The surface this binder covers combines a patch of β-sheet, where nonpolar side chains lie among acidic ones, with neighboring helices and an N-terminal loop. It belongs to ClpS, the ATP-dependent Clp protease adapter protein from Campylobacterales.

Target sequence: MPITIKMPMTLKSYLKIQVDTPKIYLVSILYDKYVSWEFCMRILKDVFHKNQEDAEAIAHEIVTNGEGFCGGYMLEIAETKAELVEELAKKEGFSLWCLVEEV

Starting sequence of the 92-residue minibinder: SKEEVLEEAFRIMVEQIRRGGSREILREVIERALSRSEENKLRIIFKRLLEYLEKARSLEEKAEKAFRFMARARIPAVRAFLEVLREFEAAQ

Predicted structure:
């Protein structure tokens, strides 16, 4: 049986439609190696506005599993926070990515 | 550019699906990408994508989810995805 897939016309057109649609995007921190507990706490409090208890829980997930969920935001804000975190990590020499996922 | 890498990956993915190959083609591609990933960041990305694909109801939905996910992923992940897709293409 032939399979028919409806695909976007172009990547550029598709990405434009994504930006124009109000959706929540999830931001997570991904890490490969040891990251400073202090750095994680600072990021979670200053960029993601977590209180002490929530920041500690998320930092624990990052250190233990290499991944921690930071929050959900509209696309522009999610990308801005992700870029800021990656800039700060690069400045301090941490190999860290932010993953932005559509809900 | 990431846009160019993603467009090439997407083109190959669609072609592999349209040729009437395995209905598990996307799962197979992602599993291979996961198995060769040594960095934890890459492993998490491909594991997460596999989870999304498992929840998808059709091959079309799987292809769309893969595309949407990779559109937001870092270039190294998109390149790894493309490399595996090219291997499947070459095996034909």
């Amino acid at each position: 049986m032939p399979i028919t897939i409806k695909m976007p016309m172009t990547l550029k057109s598709y990405l434009k439609i994504q930006v124009d649609t109000p959706k929540i995007y999830l931001v997570s921190i991904l890490y490969d190696k040891y990251v400073s507990w202090e750095f994680c706490m600072r990021i979670l409090k200053d960029v993601f506005h977590k209180n002490q208890e929530d920041a500690e829980a998320i930092a624990h997930e990052i250190v233990t599993n290499g991944e921690g969920f930071c929050g959900g935001y509209m696309l522009e804000i999610a990308e801005t926070k992700a870029e800021l975190v990656e800039e700060l990590a690069k400045k301090e020499g941490f190999s860290l990515w932010c993953l932005v996922e559509e809900v | 550019s990431k846009e160019e890498v993603l467009e090439e990956a997407f083109r190959i993915m669609v072609e592999q699906i349209r040729r009437g190959g395995s209905r598990e083609i996307l799962r197979e591609v992602i599993e291979r990408a996961l198995s060769r990933s040594e960095e934890n960041k890459l492993r998490i990305i491909f594991k997460r994508l596999l989870e999304y694909l498992e929840k998808a109801r059709s091959l079309e939905e799987k292809a769309e989810k893969a595309f949407r996910f990779m559109a937001r992923a870092r270039i190294p992940a998109v390149r790894a995805f493309l490399e595996v897709l090219r291997e499947f293409e070459a095996a034909q």

Binder helix 3 lies across target L30 and W97, helix 1 meets target M7 and L11, and binder R48, R72 and R74 pair with target glutamates. All structures, and all judgments of whether a change helps or harms binding, are computed rather than measured. Each variant is made from and compared with the reference, the best design so far, and changes always name binder residues.

The K41R/E60L/R72K variant is predicted to bind far worse than the starting reference. K41 normally rests against target L30 and W97 and forms a salt bridge with target D32, while R72 pairs with target E79 and E60 only grazes the target. The variant has no reliable placement, so the cause is unresolved, although both basic positions keep their charge.

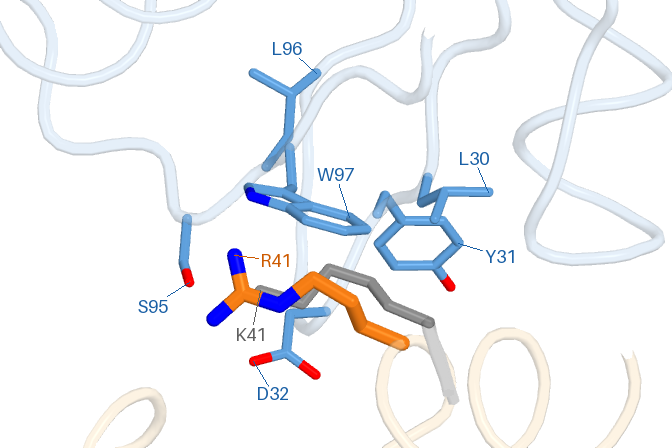
K41R beside target L30, D32 and W97, with the old side chain gray, the new one orange and target residues blue. These views use one predicted model apiece and draw its polar contacts as dashes; the discussion ignores those that don't recur across predictions.

When introduced into this binder, V14H/Y52R/R74M severely impairs predicted binding. The changes put a polar ring where V14 meets target M7, replace the tyrosine that hydrogen-bonds to target E101, and remove the charge paired with target E86. Any of these could contribute, but the new contacts are uncertain.

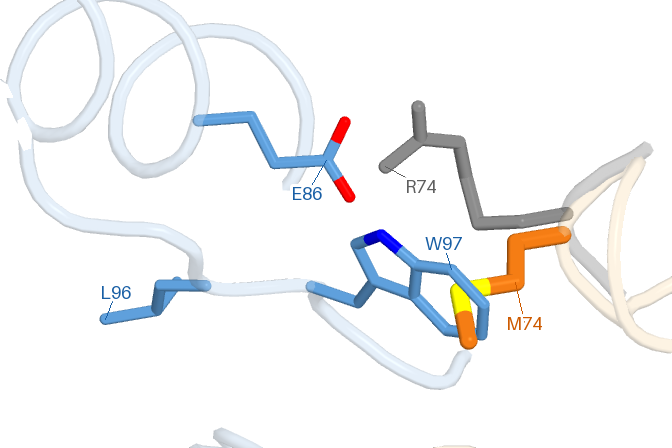
R74M, overlaid on the reference pose, near target E86 and W97.

When R68F/R72I is modeled, the complex is greatly destabilized. R68 only brushes target Y14, Q18 and E102, whereas R72 contacts target L75 and pairs with target E79. No dependable pose emerges, but isoleucine cannot maintain that salt bridge, which may be part of the cost.

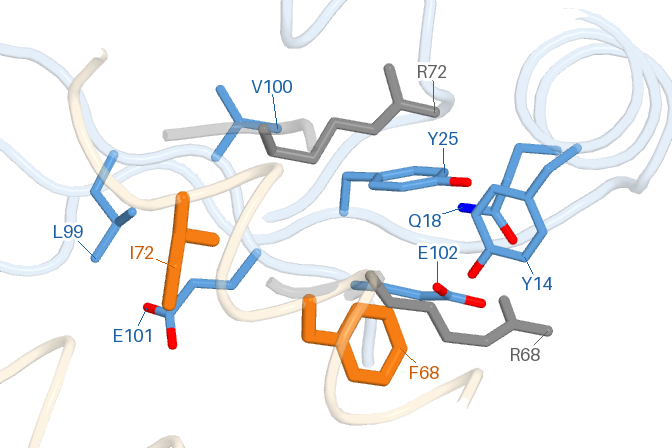
R68F/R72I, overlaid on the reference pose, near target Y14, Q18, V100 and E102.

As a variant of the reference, R23N/R48Q/R68F is expected to be a much weaker binder. Its placement is unclear. Of the arginines replaced, R23 and R68 are marginal to the interface, while R48 bridges target E67 and E101, making the neutral glutamine a plausible but unproven cause.

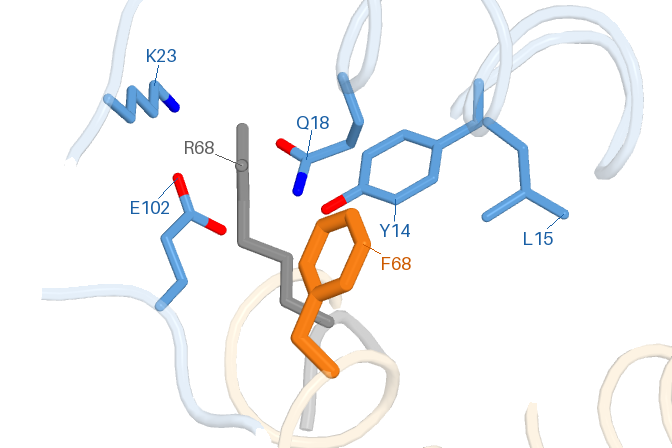
R68F, overlaid on the reference pose, near target Y14, Q18 and E102.

L6P/F10M, when placed in the reference, shifts computed binding sharply for the worse. L6 ordinarily touches target L11, and F10 covers target M7 and P8. Proline may disturb helix 1 and methionine lacks the broad aromatic face, though the model is too uncertain to show either effect.

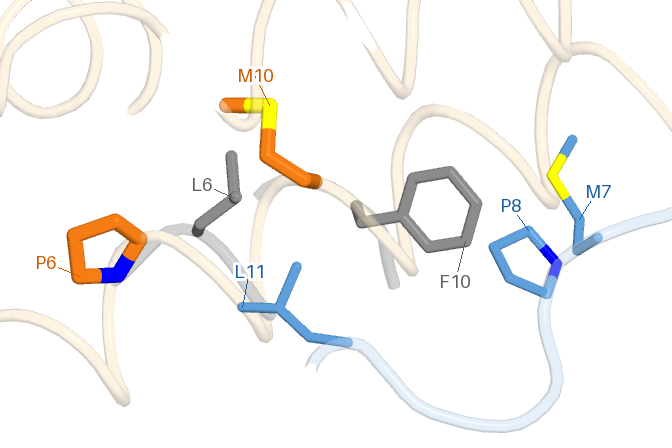
L6P/F10M, overlaid on the reference pose, near target M7, P8 and L11.

The L6F/I44H/E60Y variant is predicted to bind far less well, and finds no convincing orientation. I44 sits against target L30 and E67, where a polar histidine may fit poorly. The new aromatic rings at positions 6 and 60 could also be responsible.

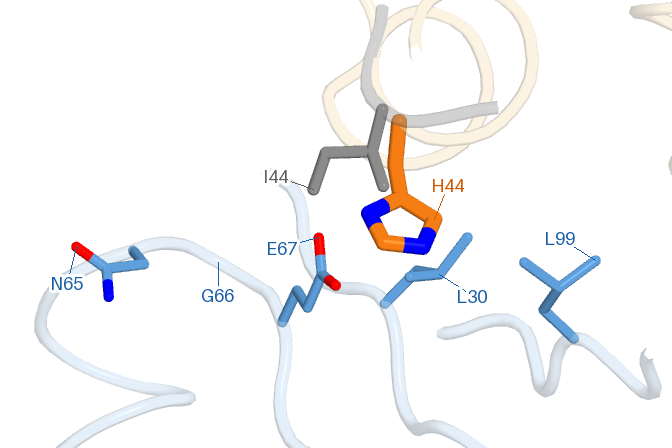
I44H, overlaid on the reference pose, near target L30, E67 and L99.

Introducing L6I/V14M/E60M greatly weakens modeled binding. The residues that met target L11 and M7 stay nonpolar but change shape, and position 60 loses its charge near target K6. Without a trustworthy pose, the contacts do not explain so large a loss.

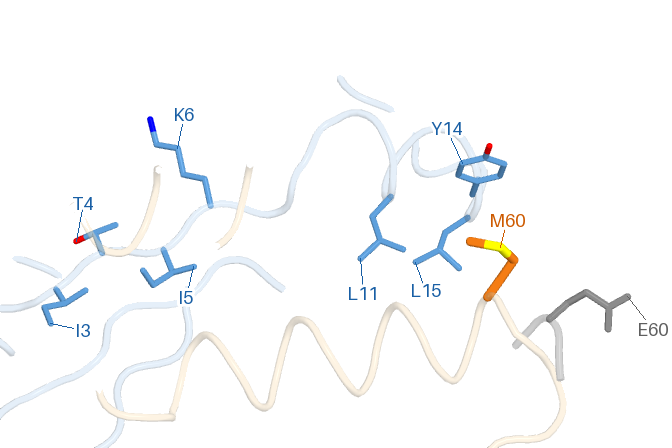
E60M with target I3, I5, K6 and L11.

With L6F/R18V/R74M, the modeled complex is strongly destabilized and its geometry is undefined. R18 has no persistent contact to lose, but L6 touches target L11, and R74 lies against target W97 while pairing with target E86. Methionine could mimic the arginine's nonpolar stem, but not its charge.

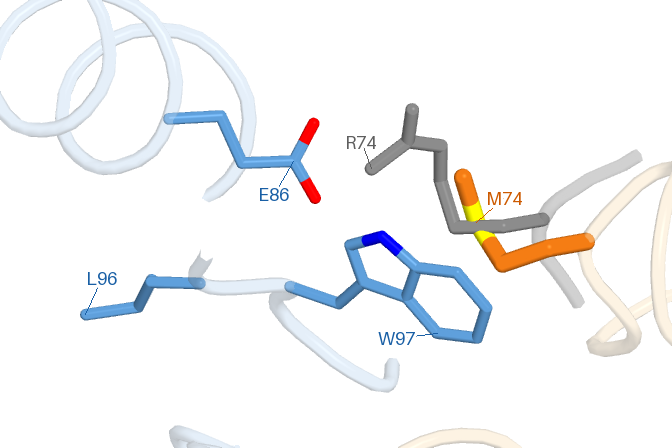
R74M, overlaid on the reference pose, beside target E86, L96 and W97.

E7Y/R68Y is expected to be a far poorer binder than the reference. Tyrosines replace E7, which leans on target L11, and R68, at the fringe of target Y14. Their rings may be hard to accommodate, but neither can be located with confidence.

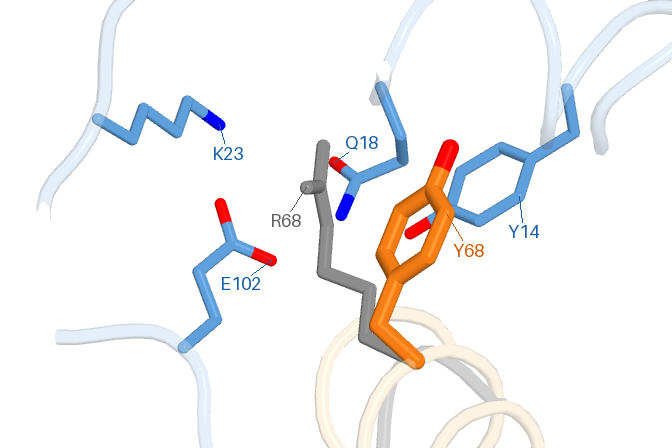
R68Y, overlaid on the reference pose, near target Y14, Q18 and E102.

Placed in the reference, K41P/E64W shifts predicted binding favorably. E64 has no lasting contact, whereas W64 reaches target M7, P8 and Y14. P41 gives up the lysine's salt bridge and hydrogen bonds but stays against target L30, D32 and W97, and binder N40 trades a hydrogen bond to target D32 for one to the backbone of target G66. Tryptophan probably buries more nonpolar surface, and proline is often tolerated in a helix's first turn, but their contributions cannot be separated. This variant becomes the reference.

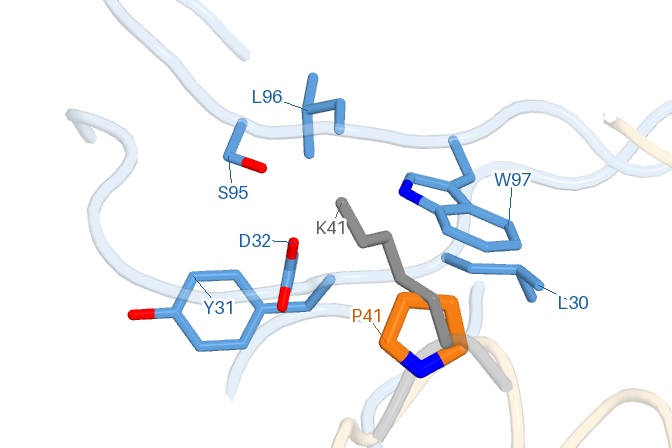
K41P with target L30, Y31, D32 and W97.

Against the new reference, N40V/L59V is predicted to bind far worse. N40 hydrogen-bonds to the backbone of target Y31 and G66, which a valine side chain cannot do, and shortening L59 may withdraw it from target I3. Both explanations remain inferences, since the variant cannot be placed reliably.

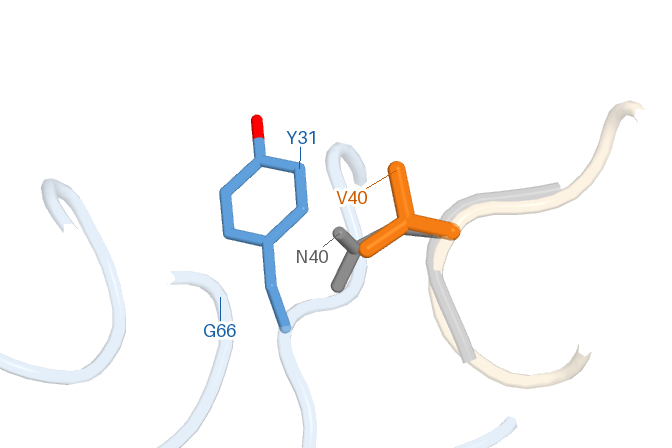
N40V with target Y31 and G66.

When introduced together, R18Q/E39S/F67M improve computed binding. Q18 loses the hydrogen bond that R18 now makes to the backbone of target I5, S39 skims target D32 as E39 does, and M67 keeps target L11 but releases target Y14. Elsewhere, binder P41 gains contact with target Y31 and binder E60 with target K6, while binder W64 leaves target P8. These mixed exchanges do not clearly explain the gain. All three changes are carried forward.

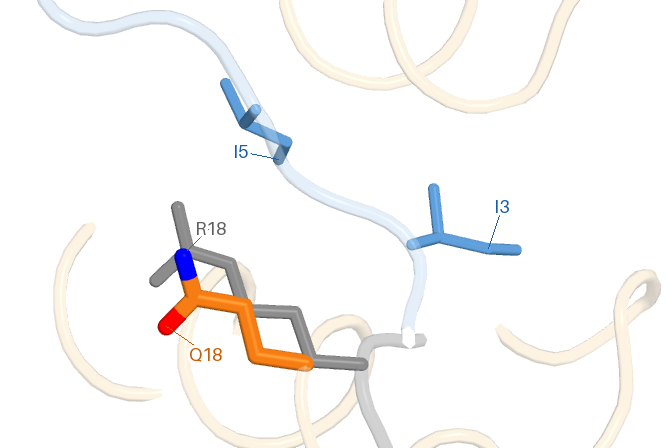
R18Q with target I3 and I5.

When V14I/L42I/E60D is modeled, the complex is destabilized. I14 makes firmer contact with target M7 and I42 stays on target W97, but D60 loses the glutamate's packing against target I5 and K6 and its hydrogen bond to the latter's backbone. Binder I17 and L59 also part from target I3. Aspartate may simply be too short to hold the target's N-terminal loop.

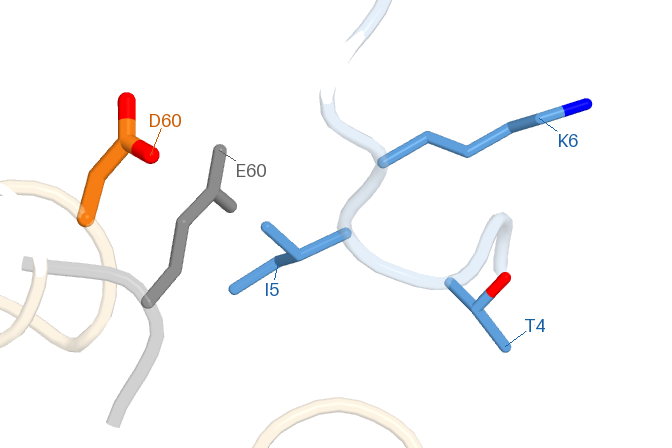
E60D with target T4, I5 and K6.

As a variant of the reference, L6V/E60R/R68L is a much weaker predicted binder. R68 by now hydrogen-bonds to target Y14, touches target Q18 and pairs with target E102; leucine retains only packing against the tyrosine. R60 keeps target I5 but loses target K6, perhaps through charge repulsion, while position 6 remains marginal. The lost polar contacts are a likely cost.

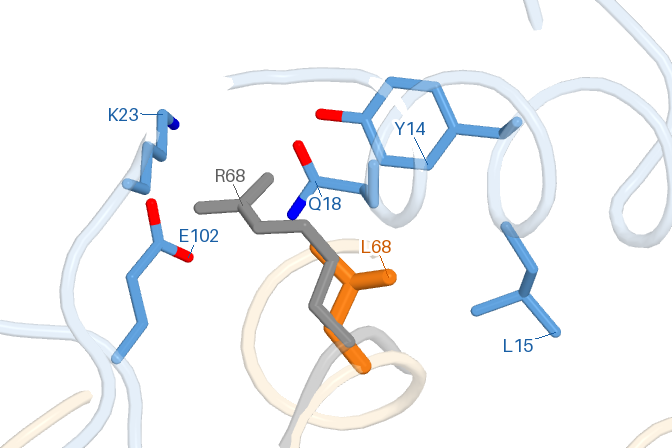
R68L with target Y14, Q18, K23 and E102.

R72H/A80L, placed in the reference, shifts modeled binding unfavorably. H72 preserves contact with target L75 and V100, adds target Y25 and hydrogen-bonds to target E79, while position 80 stays off the interface. However, binder I17, E60 and M67 lose contact with target I3, K6 and L11, respectively. These distant losses may outweigh the local gains.

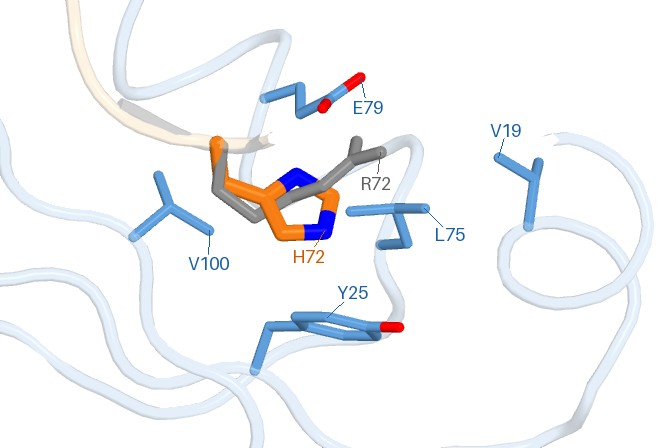
R72H with target Y25, L75, E79 and V100.

The R23E/I75K variant is predicted to bind better than the reference. E23 settles against target I3, which R23 only grazes, and binder L6 regains target L11. Neither residue at position 75 makes steady contact with the target, so any benefit from lysine is presumably indirect, perhaps through attraction to the acidic surface. Both changes enter the reference, with neither tested alone.

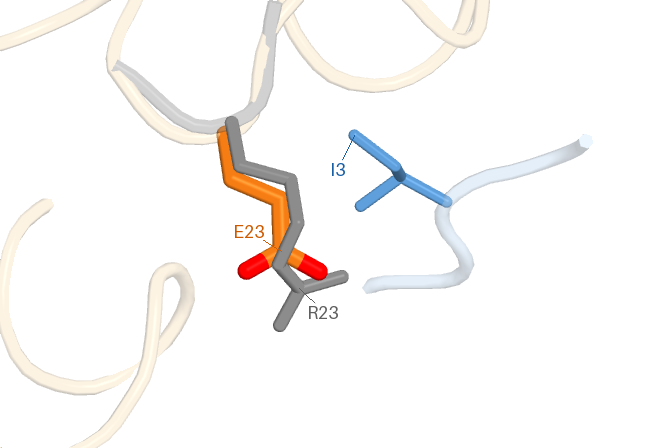
R23E with target I3.

Introducing E7Y/E60W/W64F severely impairs computed binding. In the reference, E7 touches target L11, E60 meets target I5 and K6, and W64 lies against target M7 and Y14. None of the replacements holds a contact, the binder shifts, and its L6 and F10 lose their packing too. Aromatic character alone appears insufficient for this surface.

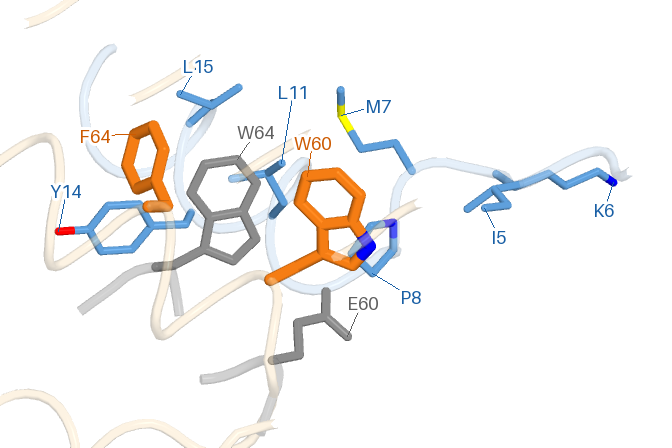
E60W/W64F with target I5, K6, M7 and Y14.

With L6F/R74P, the modeled complex is less stable. F6 still meets target L11, and P74 still meets target W97, but the salt bridge to target E86 disappears. Binder V14, E23 and E60 also lose contacts along the target's N-terminal loop. Every variant altering position 6 or 74 fares worse, though always in company with other changes.

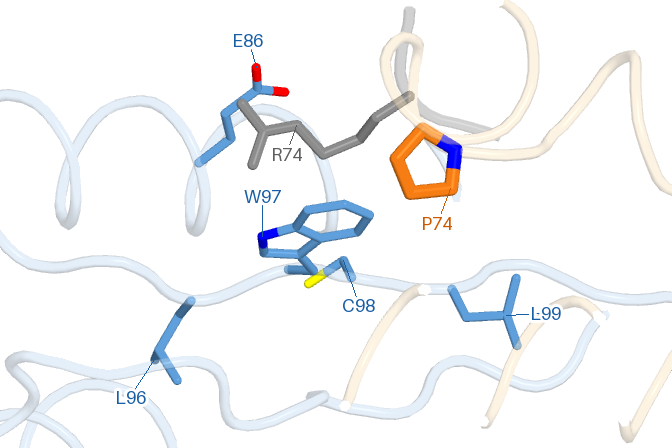
R74P with target E86, L96 and W97.

F10R/W64K/M67W is expected to be a far weaker binder than the reference. F10, W64 and M67 together cover target M7, L11 and Y14, whereas their replacements make no lasting contact. The binder moves, and its L6, E7 and V14 disengage as well. Charged side chains probably suit this nonpolar patch poorly, and tryptophan may be too bulky at position 67.

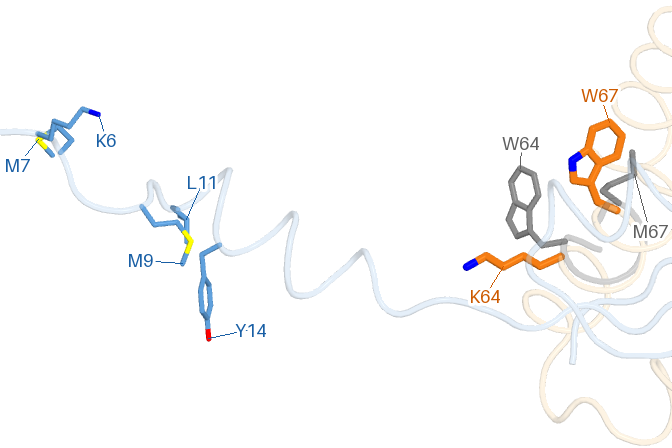
W64K/M67W with target M7, L11 and Y14.

The best design overall carries R18Q/R23E/E39S/K41P/E64W/F67M/I75K. It has a confidently modeled interface and is predicted to bind far better than the starting design.

Final sequence: SKEEVLEEAFRIMVEQIQRGGSEEILREVIERALSRSESNPLRIIFKRLLEYLEKARSLEEKAWKAMRFMARARKPAVRAFLEVLREFEAAQ

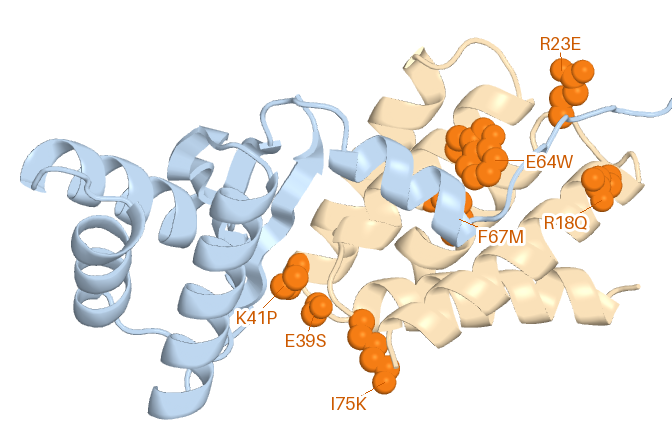
The final complex, with the target pale blue, the binder pale orange and side chains that differ from the start as orange spheres.

The predictions favor a binder that covers both nonpolar regions of this target. On the sheet, binder P41, L42, I44, I45 and P76 supply aliphatic surface for target L30 and W97, with binder F69 on target L99. Near the N-terminus, target M7, L11 and Y14 are served by aromatic F10 and W64 and by L6, V14 and M67 of the binder, while binder I17, E23, L59 and E60 reach the loop from target I3 to K6.

Around these regions, the models favor a hydrogen-bonding side chain at binder position 40, keep binder Y52 on target E101, and retain arginines at 48, 68, 72 and 74 opposite the target's glutamates. They disfavor variants that remove those arginines, put charge at 10 and 64, place proline within helix 1, or exchange E60 for a shorter, basic or hydrophobic residue. Because every variant combines changes, these preferences are firmer as a pattern than at any single position.